Student: Which surface does this 88-residue helical minibinder cover on its target, a bacterial multi-ubiquitin domain-containing protein?

Target: MEHKNDSSKDHGNGHNKVYVIVVNGREKEWNKKEISFKEVVILAFGSYQENNRTCYTVTYTRGNNHKPQGSMVVGDTIRIKHKMIFNVTATDKS

Starting binder: SKEEEFREIVESMVRFLEGVVERAEARGVSREARRRLREMMRALRERAAEALRFAGSSARVREGFRRSLRELRREIISYLQELARRRQ

Predicted starting complex, target first:
């Protein structure tokens, strides 16, 4: 299912919207229409462990109308909405 | 509204932590660990209920509750990480 956005919009020259999202109870600014699993984790902790010993859990609410809440897995990218709320933790799985 | 956003932040944090703790308990924890997790979750729920009662107050008051809830979250997560290390 392909993205329907009008490609005539020029993000490089006139992106007028900065989203505010909440990550683990803190407001964060985000200036893209999408956010990946890795990017959420980096917002939460400042870094992302590339090894196989760390397991991240990511959930969200106040998402877009077709998927207002859910979770993310490694490799996911989702569209964000102003004031979307993320909850994130890291655990040692090995 | 600002009040509704605050309520959703508080409620989603509690539900998230309930899920994390439930999964940790399902993997098996000692009686002492279960007791301590119950105590920390009780404290979190009590603080969240208080925060929700003050959702209509000033932004400064709401931010104070956000900070307090983040501290309780940190304590719960830190303890769960300690329990995970003991399994090795």
């Amino acid at each position: 299912m392909e993205h329907k956005n009008d490609s005539s919009k020029d993000h490089g020259n006139g992106h007028n919207k900065v989203y505010v999202i909440v990550v683990n109870g803190r407001e964060k600014e985000w200036n893209k229409k999408e956010i990946s699993f890795k990017e959420v984790v980096i917002l939460a902790f400042g870094s992302y462990q590339e090894n196989n010993r760390t397991c991240y859990t990511v959930t969200y609410t106040r998402g877009n109308n077709h998927k207002p809440q859910g979770s993310m897995v490694v490799g996911d990218t989702i569209r964000i909405k102003h004031k979307m709320i993320f909850n994130v933790t890291a655990t040692d799985k090995s | 509204s600002k009040e509704e956003e605050f309520r959703e932040i508080v409620e989603s944090m509690v539900r998230f932590l309930e899920g994390v703790v439930e999964r940790a308990e399902a993997r098996g924890v000692s009686r002492e660990a279960r007791r301590r997790l119950r105590e920390m979750m009780r404290a979190l729920r009590e603080r969240a209920a208080e925060a929700l009662r003050f959702a209509g107050s000033s932004a400064r008051v709401r931010e104070g509750f956000r900070r307090s809830l983040r501290e309780l979250r940190r304590e719960i997560i830190s303890y769960l990480q300690e329990l995970a290390r003991r399994r090795q």

Tutor: Helices 1 and 3 lie across target strands rich in threonine and valine, along with neighbouring loops carrying Gly25, Arg62 and Lys83. Every structure and outcome here is a computed view of that interface, with no measurement behind it.

Student: What does p.Glu8Tyr do in the binder's first helix?

Tutor: It is expected to make a much weaker binder than the start. Glu8 forms a salt bridge with target Arg62, which neutral tyrosine cannot do, and the mutant has no reliable placement.

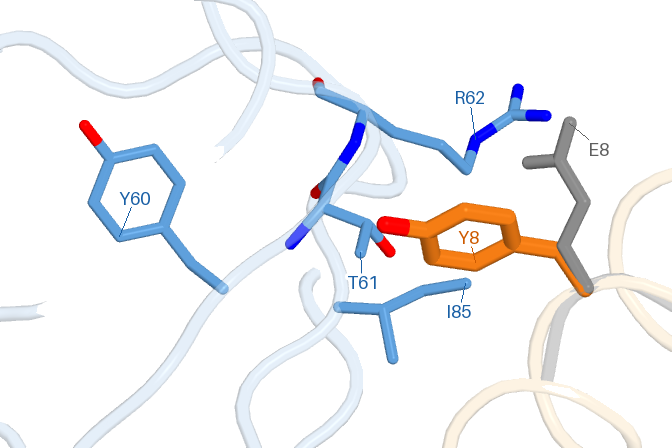
p.Glu8Tyr overlaid on the earlier pose near target Arg62, with the old side chain gray, the new orange and target residues blue. These views use one predicted model apiece and draw its polar contacts as dashes; a bond that most other predictions lack is treated as absent in the text.

Student: And p.Ser12Tyr?

Tutor: A far weaker binder is predicted. Ser12 hydrogen-bonds to target Asn87, and a bulky ring may not fit there, though the new arrangement is too uncertain to tell.

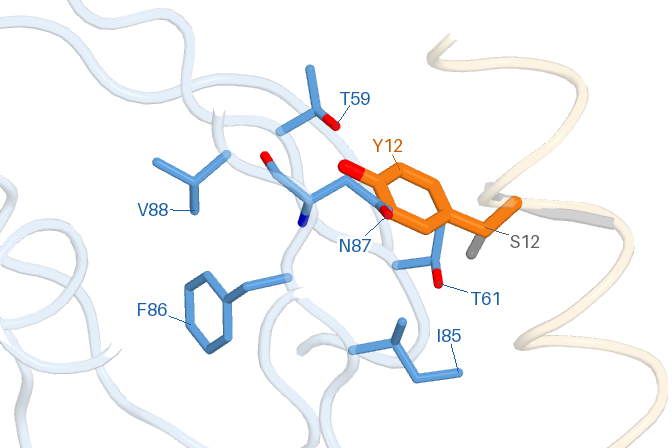
p.Ser12Tyr overlaid on the earlier pose near target Thr59 and Asn87.

Student: What about combining p.Lys2Asp, p.Val20Ser, p.Arg70Tyr and p.Gln81Tyr?

Tutor: This design is expected to bind much more weakly. Originally, Arg70 and Gln81 hydrogen-bond to the target backbone at Gly25 and Ala90, respectively. No dependable complex emerges, and no single mutation can be blamed.

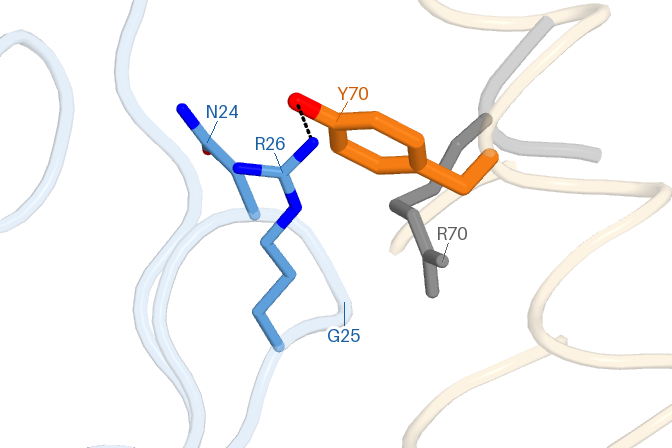
p.Arg70Tyr beside target Asn24, Gly25 and Arg26.

Student: How does p.Ile9Thr fare?

Tutor: It is expected to be a weaker binder. Ile9 nestles against target Val22 and Ile85, whereas threonine only grazes them and Gly25. A smaller, more polar side chain probably covers this hydrophobic patch less well.

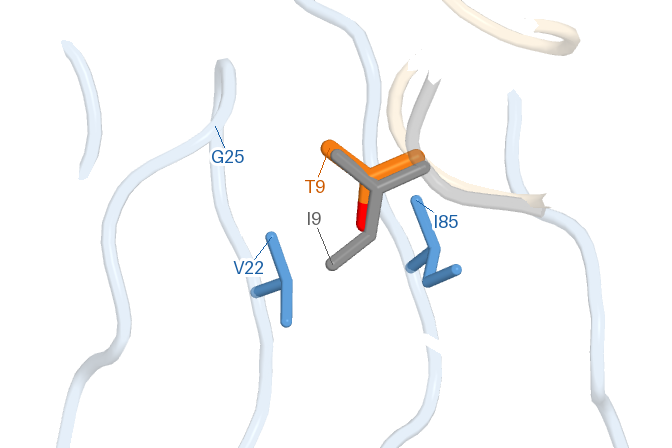
p.Ile9Thr with target Val22, Gly25 and Ile85.

Student: Suppose the design carries p.Glu5Asp, p.Phe16Leu, p.Arg70Glu and p.Gln81Trp?

Tutor: Predicted binding is far weaker. The changes affect Glu5's salt bridge to target Lys83, Phe16's seat on the strands and helix 3's bonds to the target backbone. Their effects are inseparable, and the docking is uncertain.

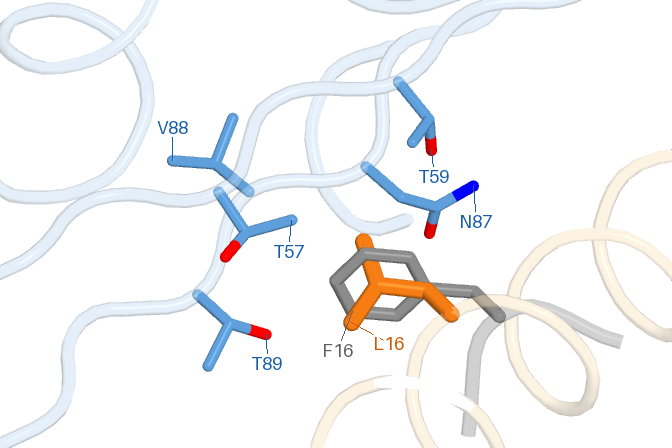
p.Phe16Leu over target Thr57, Thr59 and Thr89.

Student: What happens with p.Ile9Tyr?

Tutor: Expect a much weaker binder, with no trustworthy position on the target. Tyrosine may be too large for the space isoleucine occupies against target Val22 and Ile85.

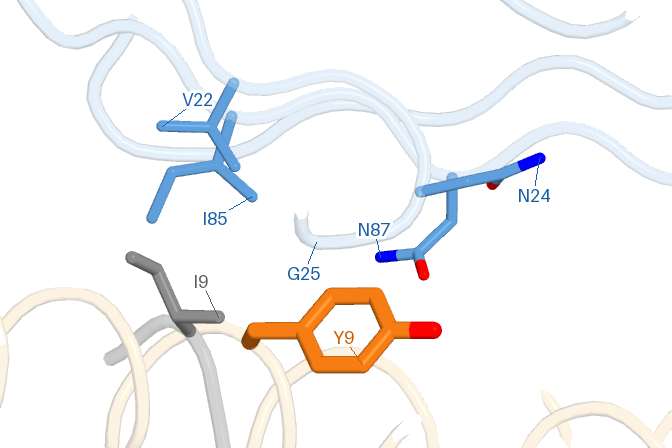
p.Ile9Tyr near target Val22, Ile85 and Asn87.

Student: And p.Glu8Met?

Tutor: This too is expected to be far weaker, and its placement is unresolved. Methionine, like tyrosine, lacks the charge to pair with target Arg62, suggesting that length alone cannot replace glutamate.

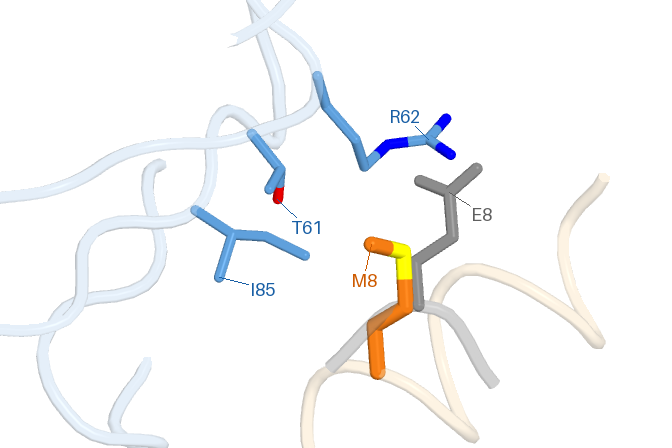
p.Glu8Met beside target Thr61, Arg62 and Ile85.

Student: What comes of p.Phe16Gln?

Tutor: Modelled binding weakens sharply. The phenylalanine ring rests on target Thr57, Thr59, Asn87, Val88 and Thr89. Flexible glutamine yields no convincing complex, perhaps because it lacks that broad, flat face.

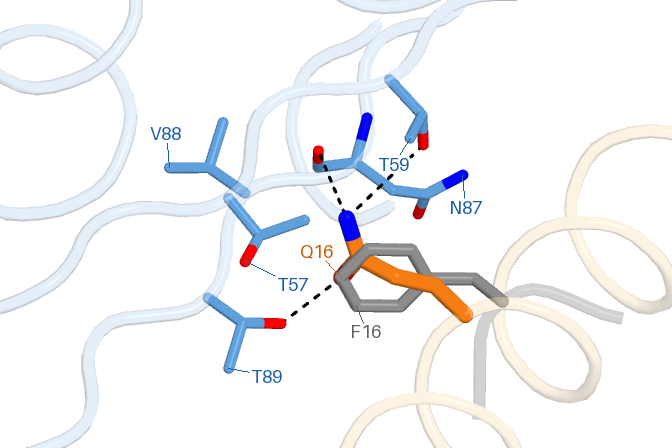
p.Phe16Gln over target Thr57, Thr59 and Asn87.

Student: How about p.Val20Tyr?

Tutor: A much weaker binder is expected. Val20 only brushes target Thr89, so lost contact explains little. Crowding is possible, but the mutant cannot be placed reliably.

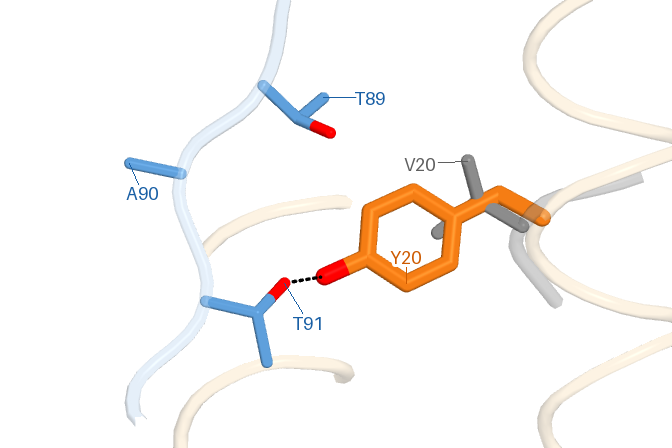
p.Val20Tyr near target Thr89, Ala90 and Thr91.

Student: And p.Ile9Glu?

Tutor: It is predicted to be far weaker, with no settled binding position. Burying a charge against target Val22 and Ile85 is probably costly. The start remains the best design so far.

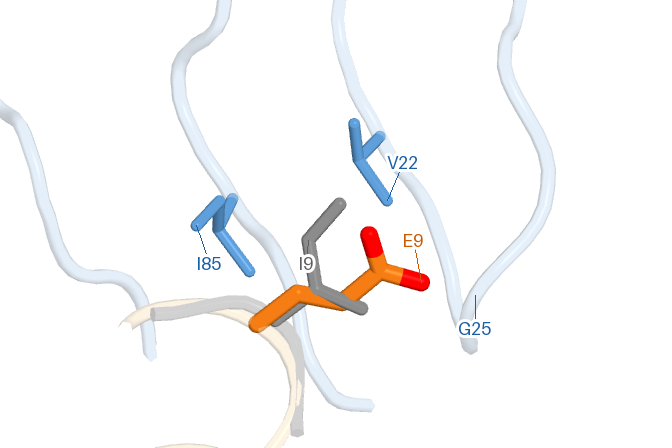
p.Ile9Glu with target Val22, Gly25 and Ile85.

Student: What does p.Phe65Glu do in helix 3?

Tutor: It is expected to give a stronger binder, and becomes the best design so far. Neither residue touches the target consistently, so contacts do not explain the gain.

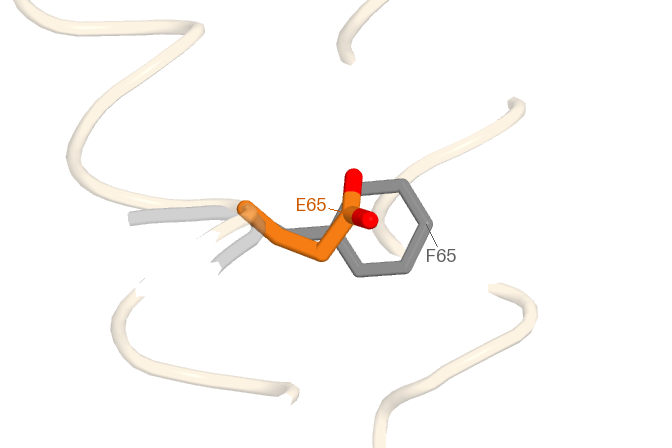
p.Phe65Glu, with no target residue near enough to draw.

Student: On that background, what about p.Glu8Thr, p.Ile9Tyr, p.Arg23Lys and p.Arg73Gln?

Tutor: The expectation is a much weaker binder, without a credible docking. The charge facing target Arg62 disappears, and Tyr9 is already unfavorable alone in the starting design, but the other mutations may contribute.

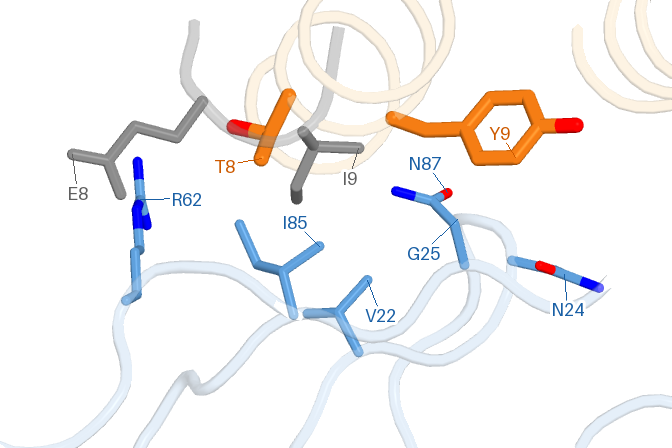
p.Ile9Tyr and p.Glu8Thr near target Val22, Arg62 and Ile85.

Student: How does p.Phe16His fare?

Tutor: This is expected to be a much stronger binder, and His16 joins Glu65 in the best design so far. Histidine still lies against target Thr57, Thr59, Asn87 and Val88, and adds hydrogen bonds to Thr59 and Thr89. A polar ring plausibly suits threonines, which offer both methyl and hydroxyl groups.

Elsewhere, binder Val20 settles against target Thr57, and binder Ile77 against target Thr89. Binder Glu5 stops packing against target Lys83 and nears the like-charged Glu27, while binder Arg70 loses its hydrogen bond to target Gly25.

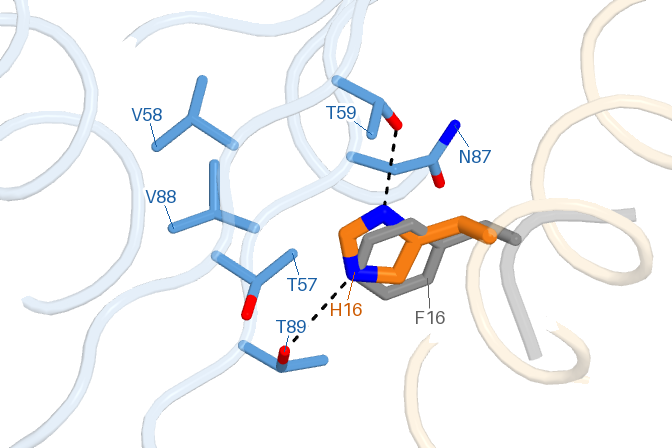
p.Phe16His over target Thr57, Thr59 and Thr89.

Student: What follows from p.His16Phe, p.Val20Ile, p.Arg66Leu and p.Arg73Lys?

Tutor: Predicted binding is far weaker than for the best design so far. Phe16 packs without histidine's hydrogen bonds, a likely cause, though not isolated here. Binder residue 20 shifts from target Thr57 to Thr89, while Lys73 keeps the bond to target Val88's backbone and adds one to Asn24.

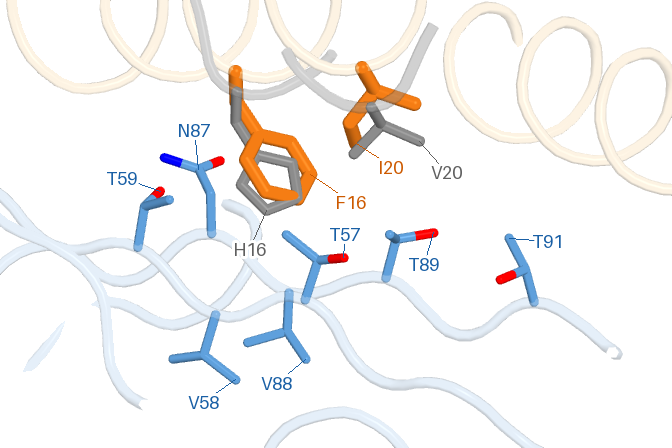
p.His16Phe and p.Val20Ile near target Thr57, Thr59 and Thr89.

Student: And p.Ala43Gly, in helix 2?

Tutor: Expected binding is about the same, so it is not kept. Neither residue has a lasting target contact, although binder Arg73 now leans on target Asn24.

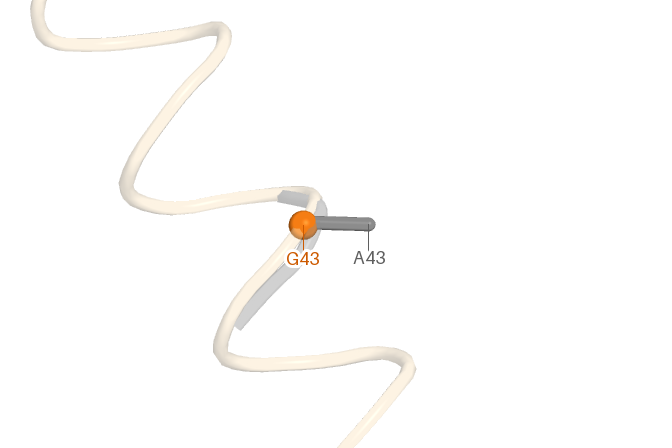
p.Ala43Gly, with no target residue within drawing range.

Student: What about p.His16Phe, p.Arg27Ala, p.Arg66Leu and p.Leu80Ile?

Tutor: That design is expected to be a much weaker binder. The hydrogen bonds to target Thr59 and Thr89 vanish again, as does the packing that binder Val20 and Ile77 gain alongside His16. This fits an important role for histidine, without clearing the other mutations.

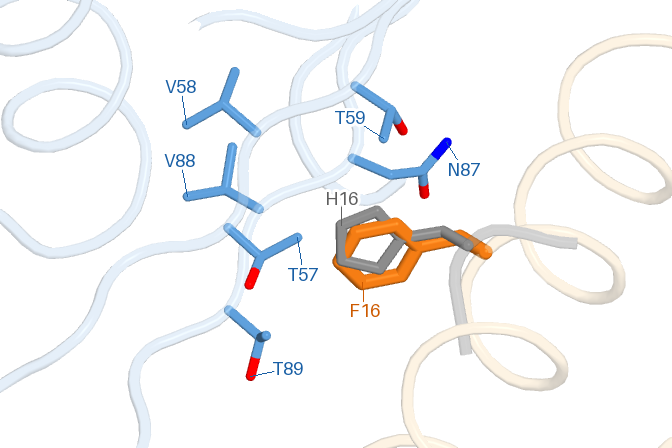
p.His16Phe over target Thr59, Asn87 and Thr89.

Student: How about p.Arg66Leu, p.Arg73Met, p.Ile77Val and p.Gln81Lys?

Tutor: A stronger binder is expected, and all four carry forward. Leu66 sits against target Gly25, which arginine only skims. Val77 keeps target Thr89 but lets go of Thr91, where Lys81 now rests. Binder positions 73 and 81 give up backbone bonds to target Val88 and Ala90, while binder Arg70 gains one to target Asn24. Better packing may offset those losses, but the credit belongs to the group.

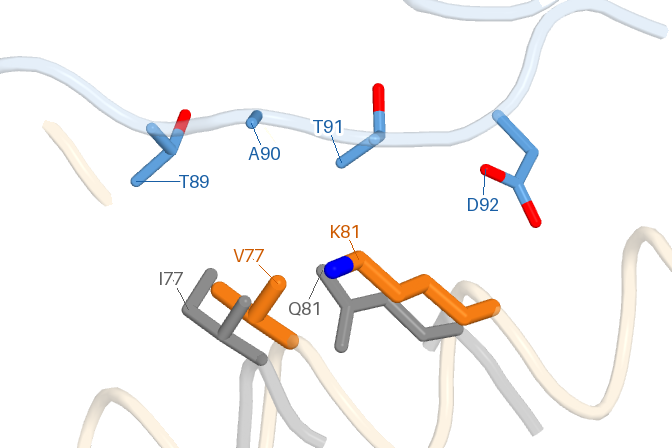
p.Ile77Val and p.Gln81Lys beside target Thr89, Thr91 and Asp92.

Student: From there, what do p.Glu8Gln, p.Ile9Thr, p.Met13Ser and p.Arg87Glu do?

Tutor: They are predicted to make a far weaker binder, which sits differently on the target. Binder positions 8 and 9 lose their hold on target Arg62, Val22 and Ile85. Ser13 brushes target Val74, whereas Met13 grazes Asn24, Gly25 and Asn87. Losing charge pairing and hydrophobic packing together may unseat helix 1.

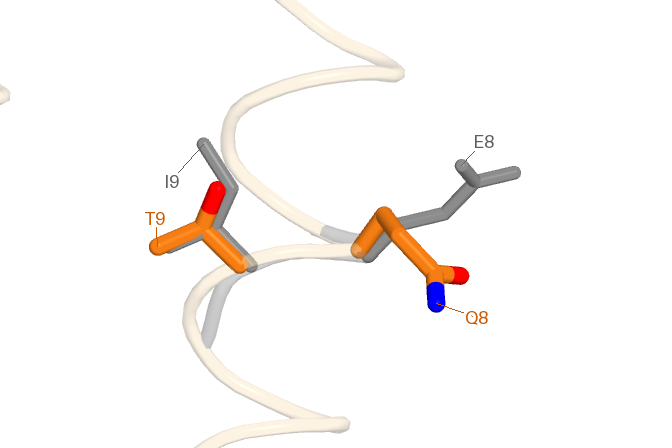
p.Ile9Thr and p.Glu8Gln, with the old binder overlaid on the new pose and no target residue near enough to draw.

Student: And p.Lys2Asp, p.Lys81Arg, p.Ala84Gln and p.Gln88Glu?

Tutor: Expected binding is essentially unchanged, so none is retained. Asp2 removes a like charge near target Lys83, and Arg81 adds a salt bridge to target Asp92. Gln84 trades a backbone bond with target Ser94 for packing and a bond at Asp92. Attractive-looking contacts need not bring a net gain.

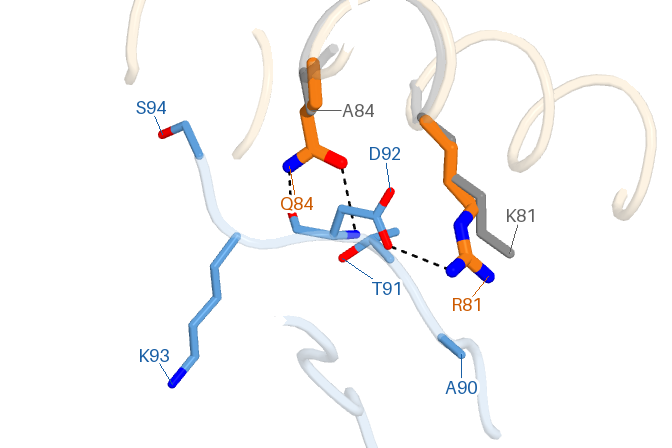
p.Lys81Arg and p.Ala84Gln near target Thr91, Asp92 and Ser94.

Student: Which design is best overall?

Tutor: The one carrying p.Phe16His, p.Phe65Glu, p.Arg66Leu, p.Arg73Met, p.Ile77Val and p.Gln81Lys. It is expected to be a much stronger binder than the start, with a confidently predicted interface.

Its sequence: SKEEEFREIVESMVRHLEGVVERAEARGVSREARRRLREMMRALRERAAEALRFAGSSARVREGELRSLRELMREIVSYLKELARRRQ

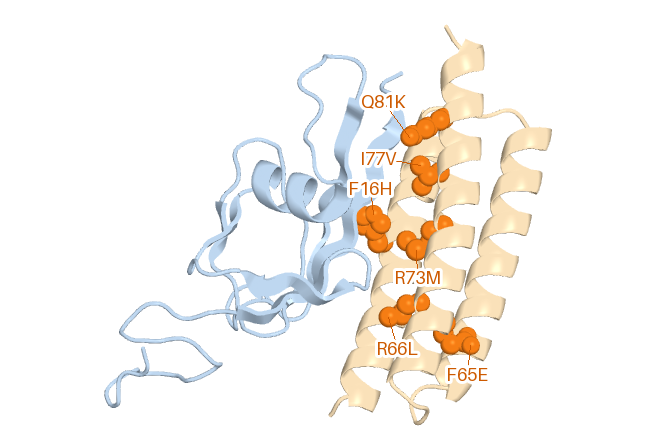
The whole final complex, with the target pale blue, the binder pale orange and side chains differing from the start as orange spheres.

Student: So what does this target want from a binder?

Tutor: On helix 1, the predictions favor His16, a ring that packs and hydrogen-bonds among the target's threonines. They also favor acidic Glu8 opposite target Arg62, hydrophobic Ile9 against target Val22 and Ile85, and small Ser12 beside target Asn87. Binder Glu5 pairs with target Lys83, though it is never varied alone.

On helix 3, they favor Leu66, Met73, Val77 and Lys81 as a set, with packing against target Gly25, Thr89 and Thr91, plus Glu65 for reasons the contacts leave open. They disfavor uncharged replacements at binder position 8, threonine or glutamate at 9, tyrosine at 9, 12 or 20, and glutamine in place of the ring at 16.